A tryptophan, set on a strand among arginines and flanked by loops of polar and aromatic residues, is the bulkiest side chain of the site considered here. The target is a surface-adhesin E family protein from Paraburkholderia, possibly a single domain of it, and the binder is an antibody Fv. All structures and binding outcomes below come from computation rather than measurement.

Target: MFRKIGLAAALLGSLAIAHASNWQLIATPNSGDIEIDLSSVSRSGSLVKIWLRRVYPNGFNDGSFAKPVSIRQVRWIIDCQRRSVAQGEIVLYDMQHEILFQTRGAPNDFEDVTPDSTGEAIADRLCKQ

Starting Fv: VH: EVQLVESGGGLVQPGGSLRLSCAASGYTFTNYAMNWVRQAPGKGLEWVGWINAIYGRPTYAADFKRRFTFSLDTSKSTAYLQMNSLRAEDTAVYYCAKNYYPAFDFSYAMGVWGQGTLVTVSS VL: DIQMTQSPSSLSASVGDRVTITCSASQDIDGQLNWYQQKPGKAPKVLIYFADELASGVPSRFSGSGSGTDFTLTISSLQPEDFATYYCQQFKSKYRTFGQGTKVEIK

In silico complex, binder last:
Amino acid sequence: MFRKIGLAAALLGSLAIAHASNWQLIATPNSGDIEIDLSSVSRSGSLVKIWLRRVYPNGFNDGSFAKPVSIRQVRWIIDCQRRSVAQGEIVLYDMQHEILFQTRGAPNDFEDVTPDSTGEAIADRLCKQ
Amino acid sequence: EVQLVESGGGLVQPGGSLRLSCAASGYTFTNYAMNWVRQAPGKGLEWVGWINAIYGRPTYAADFKRRFTFSLDTSKSTAYLQMNSLRAEDTAVYYCAKNYYPAFDFSYAMGVWGQGTLVTVSS
Amino acid sequence: DIQMTQSPSSLSASVGDRVTITCSASQDIDGQLNWYQQKPGKAPKVLIYFADELASGVPSRFSGSGSGTDFTLTISSLQPEDFATYYCQQFKSKYRTFGQGTKVEIK
Repeated sequence: MFRKIGLAAALLGSLAIAHASNWQLIATPNSGDIEIDLSSVSRSGSLVKIWLRRVYPNGFNDGSFAKPVSIRQVRWIIDCQRRSVAQGEIVLYDMQHEILFQTRGAPNDFEDVTPDSTGEAIADRLCKQ
Repeated sequence: EVQLVESGGGLVQPGGSLRLSCAASGYTFTNYAMNWVRQAPGKGLEWVGWINAIYGRPTYAADFKRRFTFSLDTSKSTAYLQMNSLRAEDTAVYYCAKNYYPAFDFSYAMGVWGQGTLVTVSS
Repeated sequence: DIQMTQSPSSLSASVGDRVTITCSASQDIDGQLNWYQQKPGKAPKVLIYFADELASGVPSRFSGSGSGTDFTLTISSLQPEDFATYYCQQFKSKYRTFGQGTKVEIK
């Protein structure tokens, strides 16, 4: 679209590669929608990494923070050989979509994928590709 | 395998103090919250509170806020419950319980529990 | 302060029976409810989280349902090892609360 060329050209002029997210709805449990970012998939050996998020339109407050959480985003680390998953980095956003909390680094606490879960469906999809 | 082992229970007089320990193993201690839950003999479960090992911030159930204090020793993967001004109604088995974190599920369910340690407050 | 009320307080049932336990919240908890099983002399164990998600290693005869203020734990075919007390617990509030418990006895 010609009206937007000036802005996009200015951003691309820095050689920064902006990578658009690709959030896909994968489940609608009673607790809220679960989405995965298919553009965030990273593969190394038997490991597959992807960002997942849960969206809380009305906010979620567990008492750990002064403000409600609108989005809980977690880096999922799947070991496709062992059929296990670990939580990596966790990012929490407030209702203004500013970061409330972000962990440093990725923990390596792997747990077996729960049979017949949304998590198993994700692992099956990603470990084939 | 995740394991939690409570210790420090015993007999104490009303008005006394006691410190409980919860020694954790089999997971990265600093990435998870630790709950304290108690159960009086023959009664149901009562949530005492939790401490977020990621942040170190405690949340106490209202009845315990002034008398109980949570702390952590991350070098020992151990959580502590300091109880002061104990009363007869504080007699219970005290459990620690680690939050359960499925990869994309943030339910804060208490997925792994210790065996409990008995506190008896009696004159 | 969110109060959780379980019904019934106790029940007796035969092996193979379908058992239903209810849990009512004093306000809408947006599905933020967990179920626990506690056998005599043992620590509790999580069965179900987020109202309807089965925890790892829990037999498929256990299921959870409900929304708003009313929630149900169902055991589709009661087994002898299901003799226990069952607790619901809300996490909508930062102040977690349990139901009073439902004791299931095998006839």

HC and LC denote the binder's heavy and light chains, each numbered sequentially. Every candidate is compared with the parent, the best design so far. The first parent is the starting Fv, which has no reliably modelled binding orientation.

## Candidate 1: HC P102S and F104I

The verdict on HC P102S with HC F104I is neutral for predicted binding. These CDR-H3 mutations remove a rigid proline and trade an aromatic ring for a branched aliphatic group. The Fv's placement remains uncertain, so no contacts can be assigned, and the parent stays.

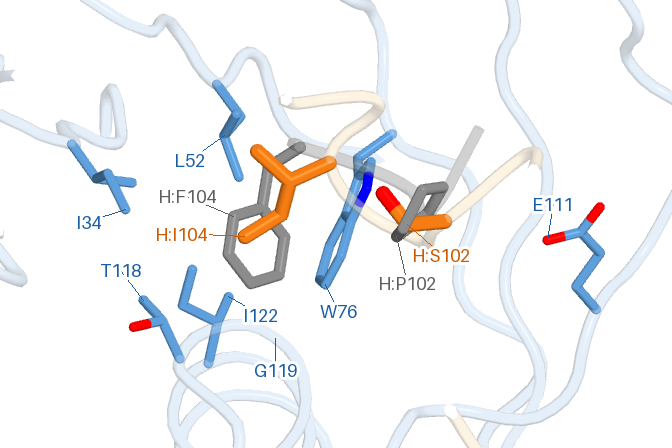
HC F104I and P102S with target residues including Leu52, Trp76 and Gly119; in close-ups, old side chains are gray, new ones orange and target residues blue. Each close-up shows one of several predicted models, with close polar atoms joined by dashes; the discussion ignores those that don't recur across predictions.

## Candidate 2: LC K92N

Once LC K92N is in the sequence, predicted affinity is lower. A long, positively charged CDR-L3 side chain becomes a short, neutral amide. Neither version docks convincingly, leaving the decline unexplained, and LC Lys92 is kept.

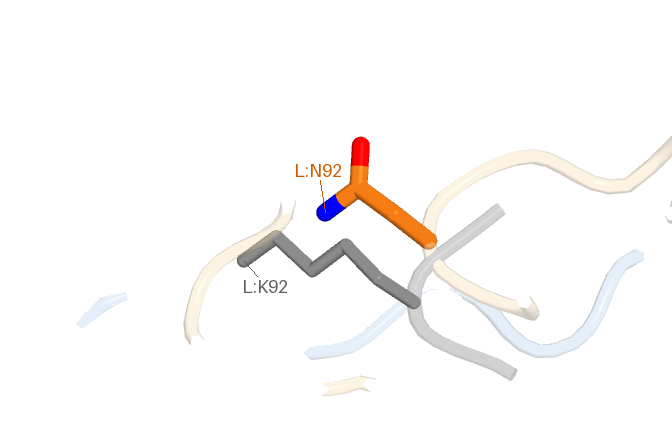
LC K92N, with no target residue near enough to draw.

## Candidate 3: HC N99I

When HC N99I is introduced, predicted binding holds about steady. The hydrophobic isoleucine, at the start of CDR-H3, finds no lasting partner on the target and is not adopted.

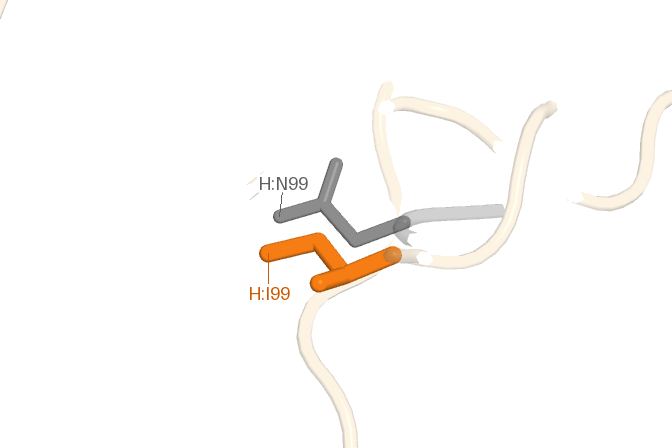
HC N99I, with no target residue within drawing range.

## Candidate 4: HC Y27E

HC Y27E, placed in the parent, leaves modelled binding roughly where it was. An acid replaces an aromatic residue in CDR-H1 without settling the Fv's orientation, and the parent is unchanged.

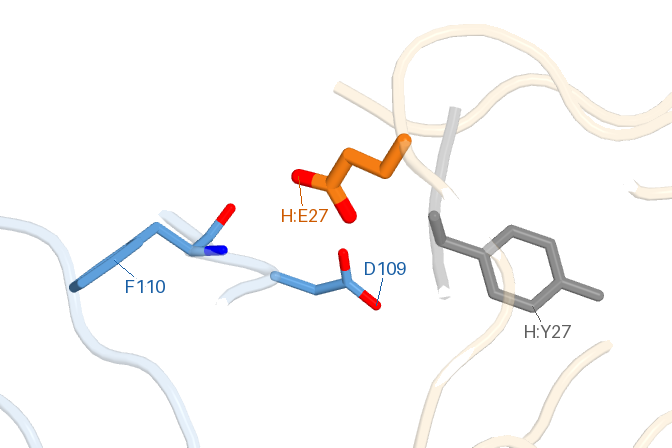
HC Y27E with target Asp109 and Phe110.

## Candidate 5: HC Y101T and LC K92N

The pairing of HC Y101T and LC K92N is predicted to destabilize binding and is discarded. A CDR-H3 ring gives way to a small polar side chain, with no dependable complex to interpret. Because LC K92N is unfavorable alone, the threonine cannot be assigned the blame.

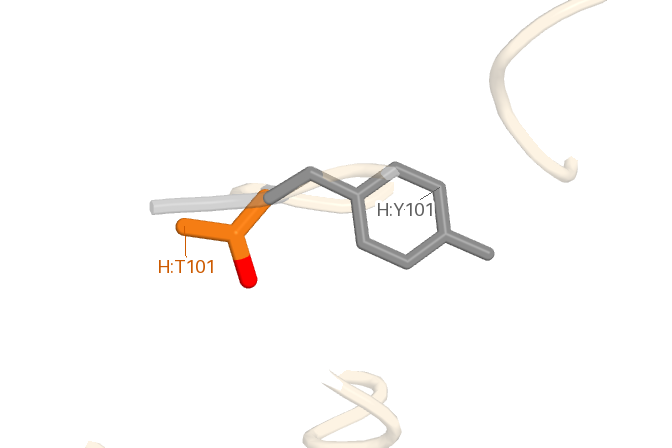
HC Y101T, with the old binder overlaid on the new pose and no target residue close enough to show.

## Candidate 6: HC Y55V and LC D30L

With HC Y55V and LC D30L in place, expected affinity falls. CDR-H2 loses an aromatic ring and CDR-L1 a negative charge. Docking remains unresolved and the effects cannot be separated, so both original residues stay.

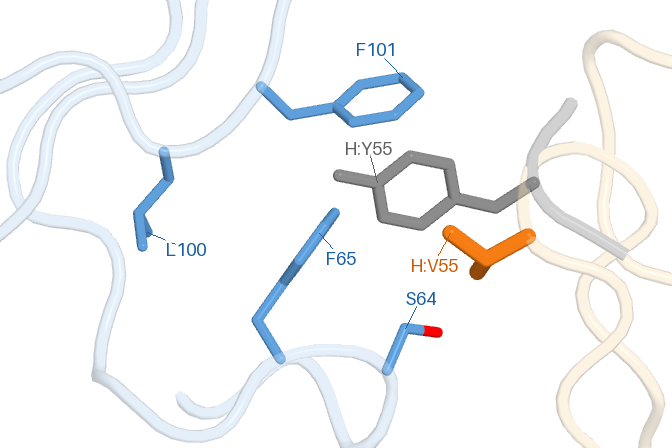
HC Y55V with target Ser64, Phe65, Leu100 and Phe101.

## Candidate 7: HC T28Y and D105Y

When HC T28Y and HC D105Y enter the parent, computed binding declines. Tyrosines are common in antibody binding sites, but adding them to CDR-H1 and CDR-H3 yields no trustworthy orientation here. The cause of the decline is unclear, and neither is retained.

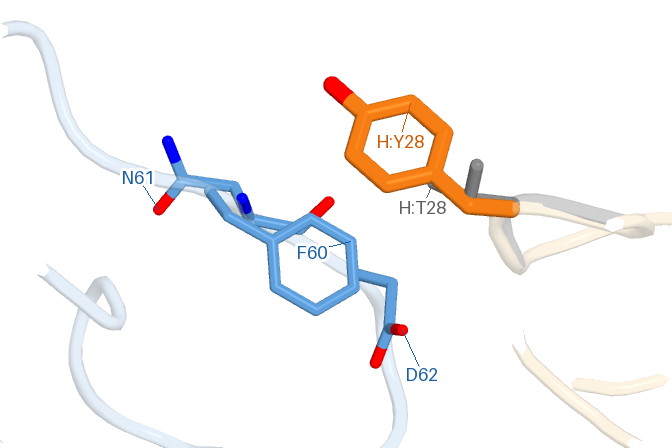
HC T28Y with target Phe60, Asn61 and Asp62, the old binder overlaid on the new pose.

## Candidate 8: HC P58I and LC G31V

HC P58I and LC G31V together produce a large favorable shift in predicted binding. The Fv now takes a defined position, with LC Val31 in CDR-L1 resting against Asn30 on a target loop. HC Ile58 in CDR-H2 makes no persistent target contact.

Valine supplies a packing surface that glycine lacks and restricts the backbone, while removing proline may let CDR-H2 relax. Either could contribute, as neither mutation is tested alone. Both pass into the new parent.

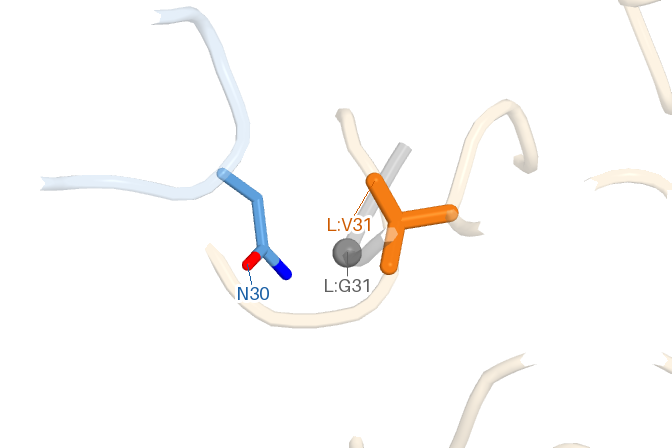
LC G31V with target Asn30.

## Candidate 9: HC D105L

HC D105L is judged neutral for predicted binding. The CDR-H3 aspartate only grazes Arg54 on a target strand, and leucine holds no regular contact. The acid apparently contributes little in this parent, but its replacement offers no gain, so HC Asp105 remains.

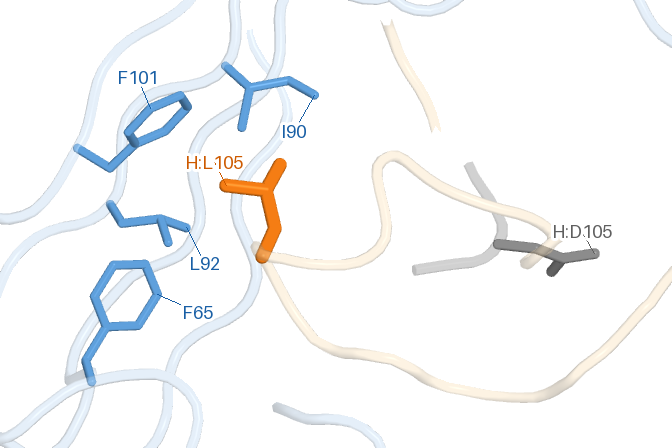
HC D105L with target Phe65, Ile90, Leu92 and Phe101, the old binder overlaid on the new pose.

## Candidate 10: HC A103F and LC V31G

Once HC A103F and LC V31G are in the sequence, modelled affinity is lower. In CDR-H3, HC Phe103 lies against target Gln87 as alanine does and adds a backbone hydrogen bond to target Arg72. LC Gly31 gives up the packing on target Asn30.

The Fv also shifts. HC Thr59 and LC Lys92 gain hydrogen bonds to target Gly63 and Asn61, respectively, and HC Phe104 meets target Ile34. Lost are the hydrogen bonds from HC Thr28 to target Asp109 and from LC Phe50 to target Asn30, along with the salt bridge between LC Arg96 and target Asp62. These losses seem to outweigh the gains, although either mutation could drive the movement. The parent stands.

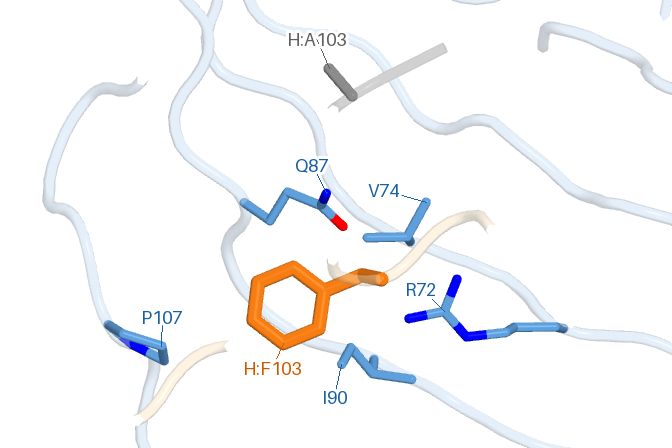
HC A103F with target residues including Arg72, Val74 and Gln87, the old binder overlaid on the new pose.

## Candidate 11: HC I54L

When HC I54L is introduced, predicted binding improves. Isoleucine at this CDR-H2 position touches Phe101 on a target strand, whereas leucine also reaches target Thr103. The side chains are equal in size, but leucine branches farther from the backbone, which probably fits it better across the ring and the nearby threonine. This candidate becomes the parent.

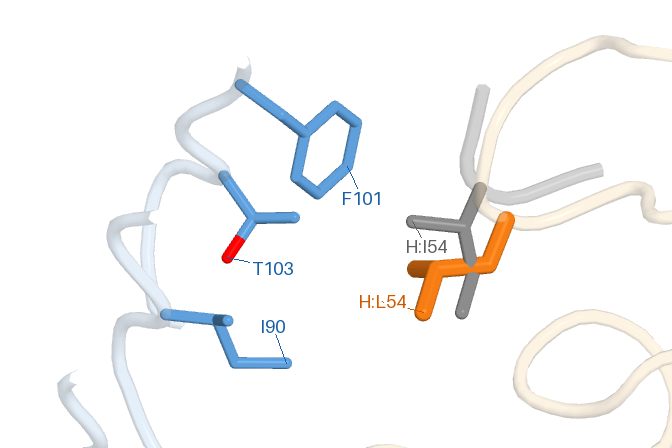
HC I54L with target Ile90, Phe101 and Thr103.

## Candidate 12: LC R96W

LC R96W, placed in the parent, shifts computed binding unfavorably. The CDR-L3 arginine lies against Asp62 on a target loop, forming a salt bridge with its side chain and a hydrogen bond to its backbone. Tryptophan keeps none of this. HC Tyr108 picks up a hydrogen bond to the same aspartate, but a neutral hydroxyl appears to be a poor substitute for the charge pairing. LC Arg96 is retained.

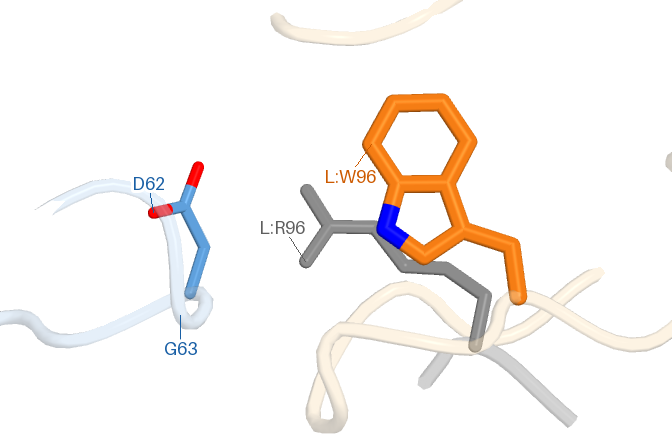
LC R96W with target Asp62 and Gly63.

## Candidate 13: HC Y101I and LC K94E

The verdict on HC Y101I with LC K94E is stabilizing for predicted binding. HC Tyr101 has no consistent target contact, and the isoleucine just brushes target Gln87 and Glu111. In CDR-L3, LC Glu94 sits against target Gly63 as lysine does, despite the reversed charge.

The clearest change is indirect: HC Asp105 now forms a salt bridge with target Arg54. A smaller residue at HC 101 may let CDR-H3 settle into that pairing, but the contributions of the two mutations are not separated. Both are carried forward.

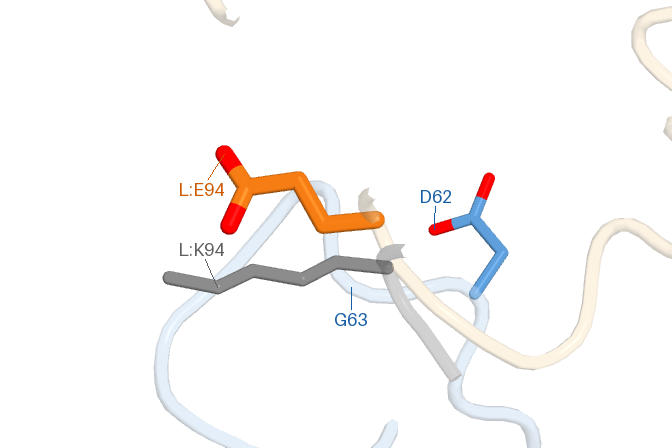
LC K94E with target Asp62 and Gly63.

## Candidate 14: LC V31I

With LC V31I in the sequence, expected affinity drops. Isoleucine keeps the contact with target Asn30 and extends to target Ser31, but CDR-L2 loses ground. LC Phe50 no longer packs against or hydrogen bonds to target Asn30, and LC Glu53 loses its bond to that residue's backbone.

LC Glu53 instead pairs with target Arg54, and HC Phe104 contacts target Ile34, apparently without making up the difference. The extra methylene probably crowds the target loop away from CDR-L2. Valine stays.

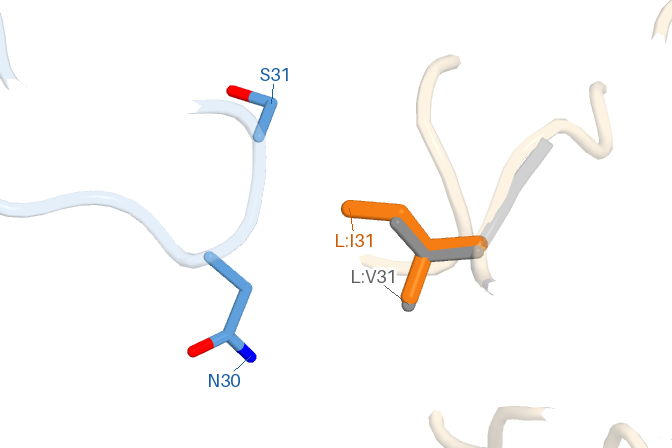
LC V31I with target Asn30 and Ser31.

## Candidate 15: LC V31I and K92N

When LC V31I and LC K92N are combined, predicted binding declines. LC Ile31 again spans target Asn30 and Ser31, and the same LC Phe50 and Glu53 contacts with target Asn30 disappear. LC Lys92 skims target Asn61, Asp62 and Gly63, while the shorter asparagine no longer reaches the glycine. The isoleucine could account for the decline by itself, so the asparagine's share is uncertain. Neither is kept.

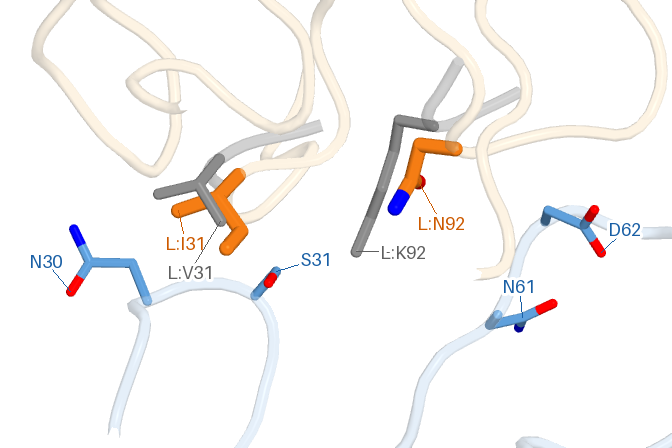
LC V31I and K92N with target Asn30, Ser31, Asn61 and Asp62.

## Final design and site preferences

Candidate 13 is the best overall, carrying HC I54L, P58I and Y101I with LC G31V and K94E. Its interface is confidently modelled, and its predicted binding is far better than that of the starting Fv.

Final Fv: VH: EVQLVESGGGLVQPGGSLRLSCAASGYTFTNYAMNWVRQAPGKGLEWVGWINALYGRITYAADFKRRFTFSLDTSKSTAYLQMNSLRAEDTAVYYCAKNYIPAFDFSYAMGVWGQGTLVTVSS VL: DIQMTQSPSSLSASVGDRVTITCSASQDIDVQLNWYQQKPGKAPKVLIYFADELASGVPSRFSGSGSGTDFTLTISSLQPEDFATYYCQQFKSEYRTFGQGTKVEIK

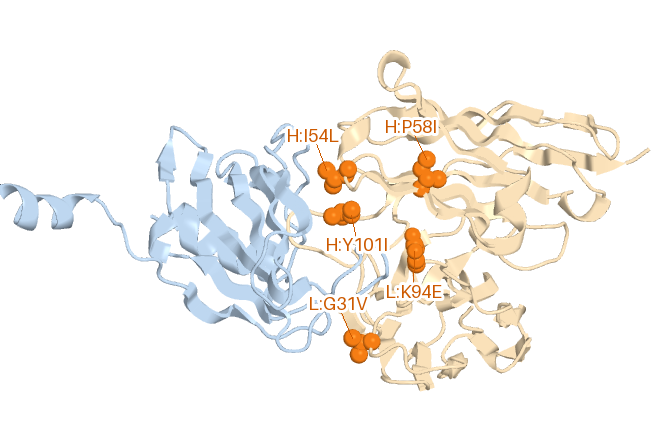
The final complex, with the target pale blue, the binder pale orange and side chains that differ from the start as orange spheres.

At the target's Asn30 and Ser31 loop, the predictions favor a compact valine at LC 31, leaving room for packing by LC Phe50 and hydrogen bonds from LC Phe50, Asp52 and Glu53. On the second loop, they favor arginine at LC 96 opposite target Asp62. Nearby, LC Gln32, Phe50 and Phe91 gather around target Phe60, and HC Arg57 bonds to the backbone of target Ser64.

Across the strands, the predictions favor leucine at HC 54 against target Phe101 and Thr103. Aromatic residues supply further packing: HC Tyr55 on target Phe65, Leu92 and Phe101, HC Phe104 on target Trp76 and Gly119, and HC Phe106 on target Arg72. HC Asp105 complements target Arg54, and the HC Thr28 backbone bonds to target Asp109. These supporting roles rest on the final model rather than on isolated gains.

The predictions disfavor enlarging LC 31 to isoleucine, exchanging the charge at LC 96 for tryptophan's bulk and, at least in the starting Fv, placing asparagine at LC 92. Overall, they favor close-fitting hydrophobic side chains that leave the polar contacts with the target's loops intact.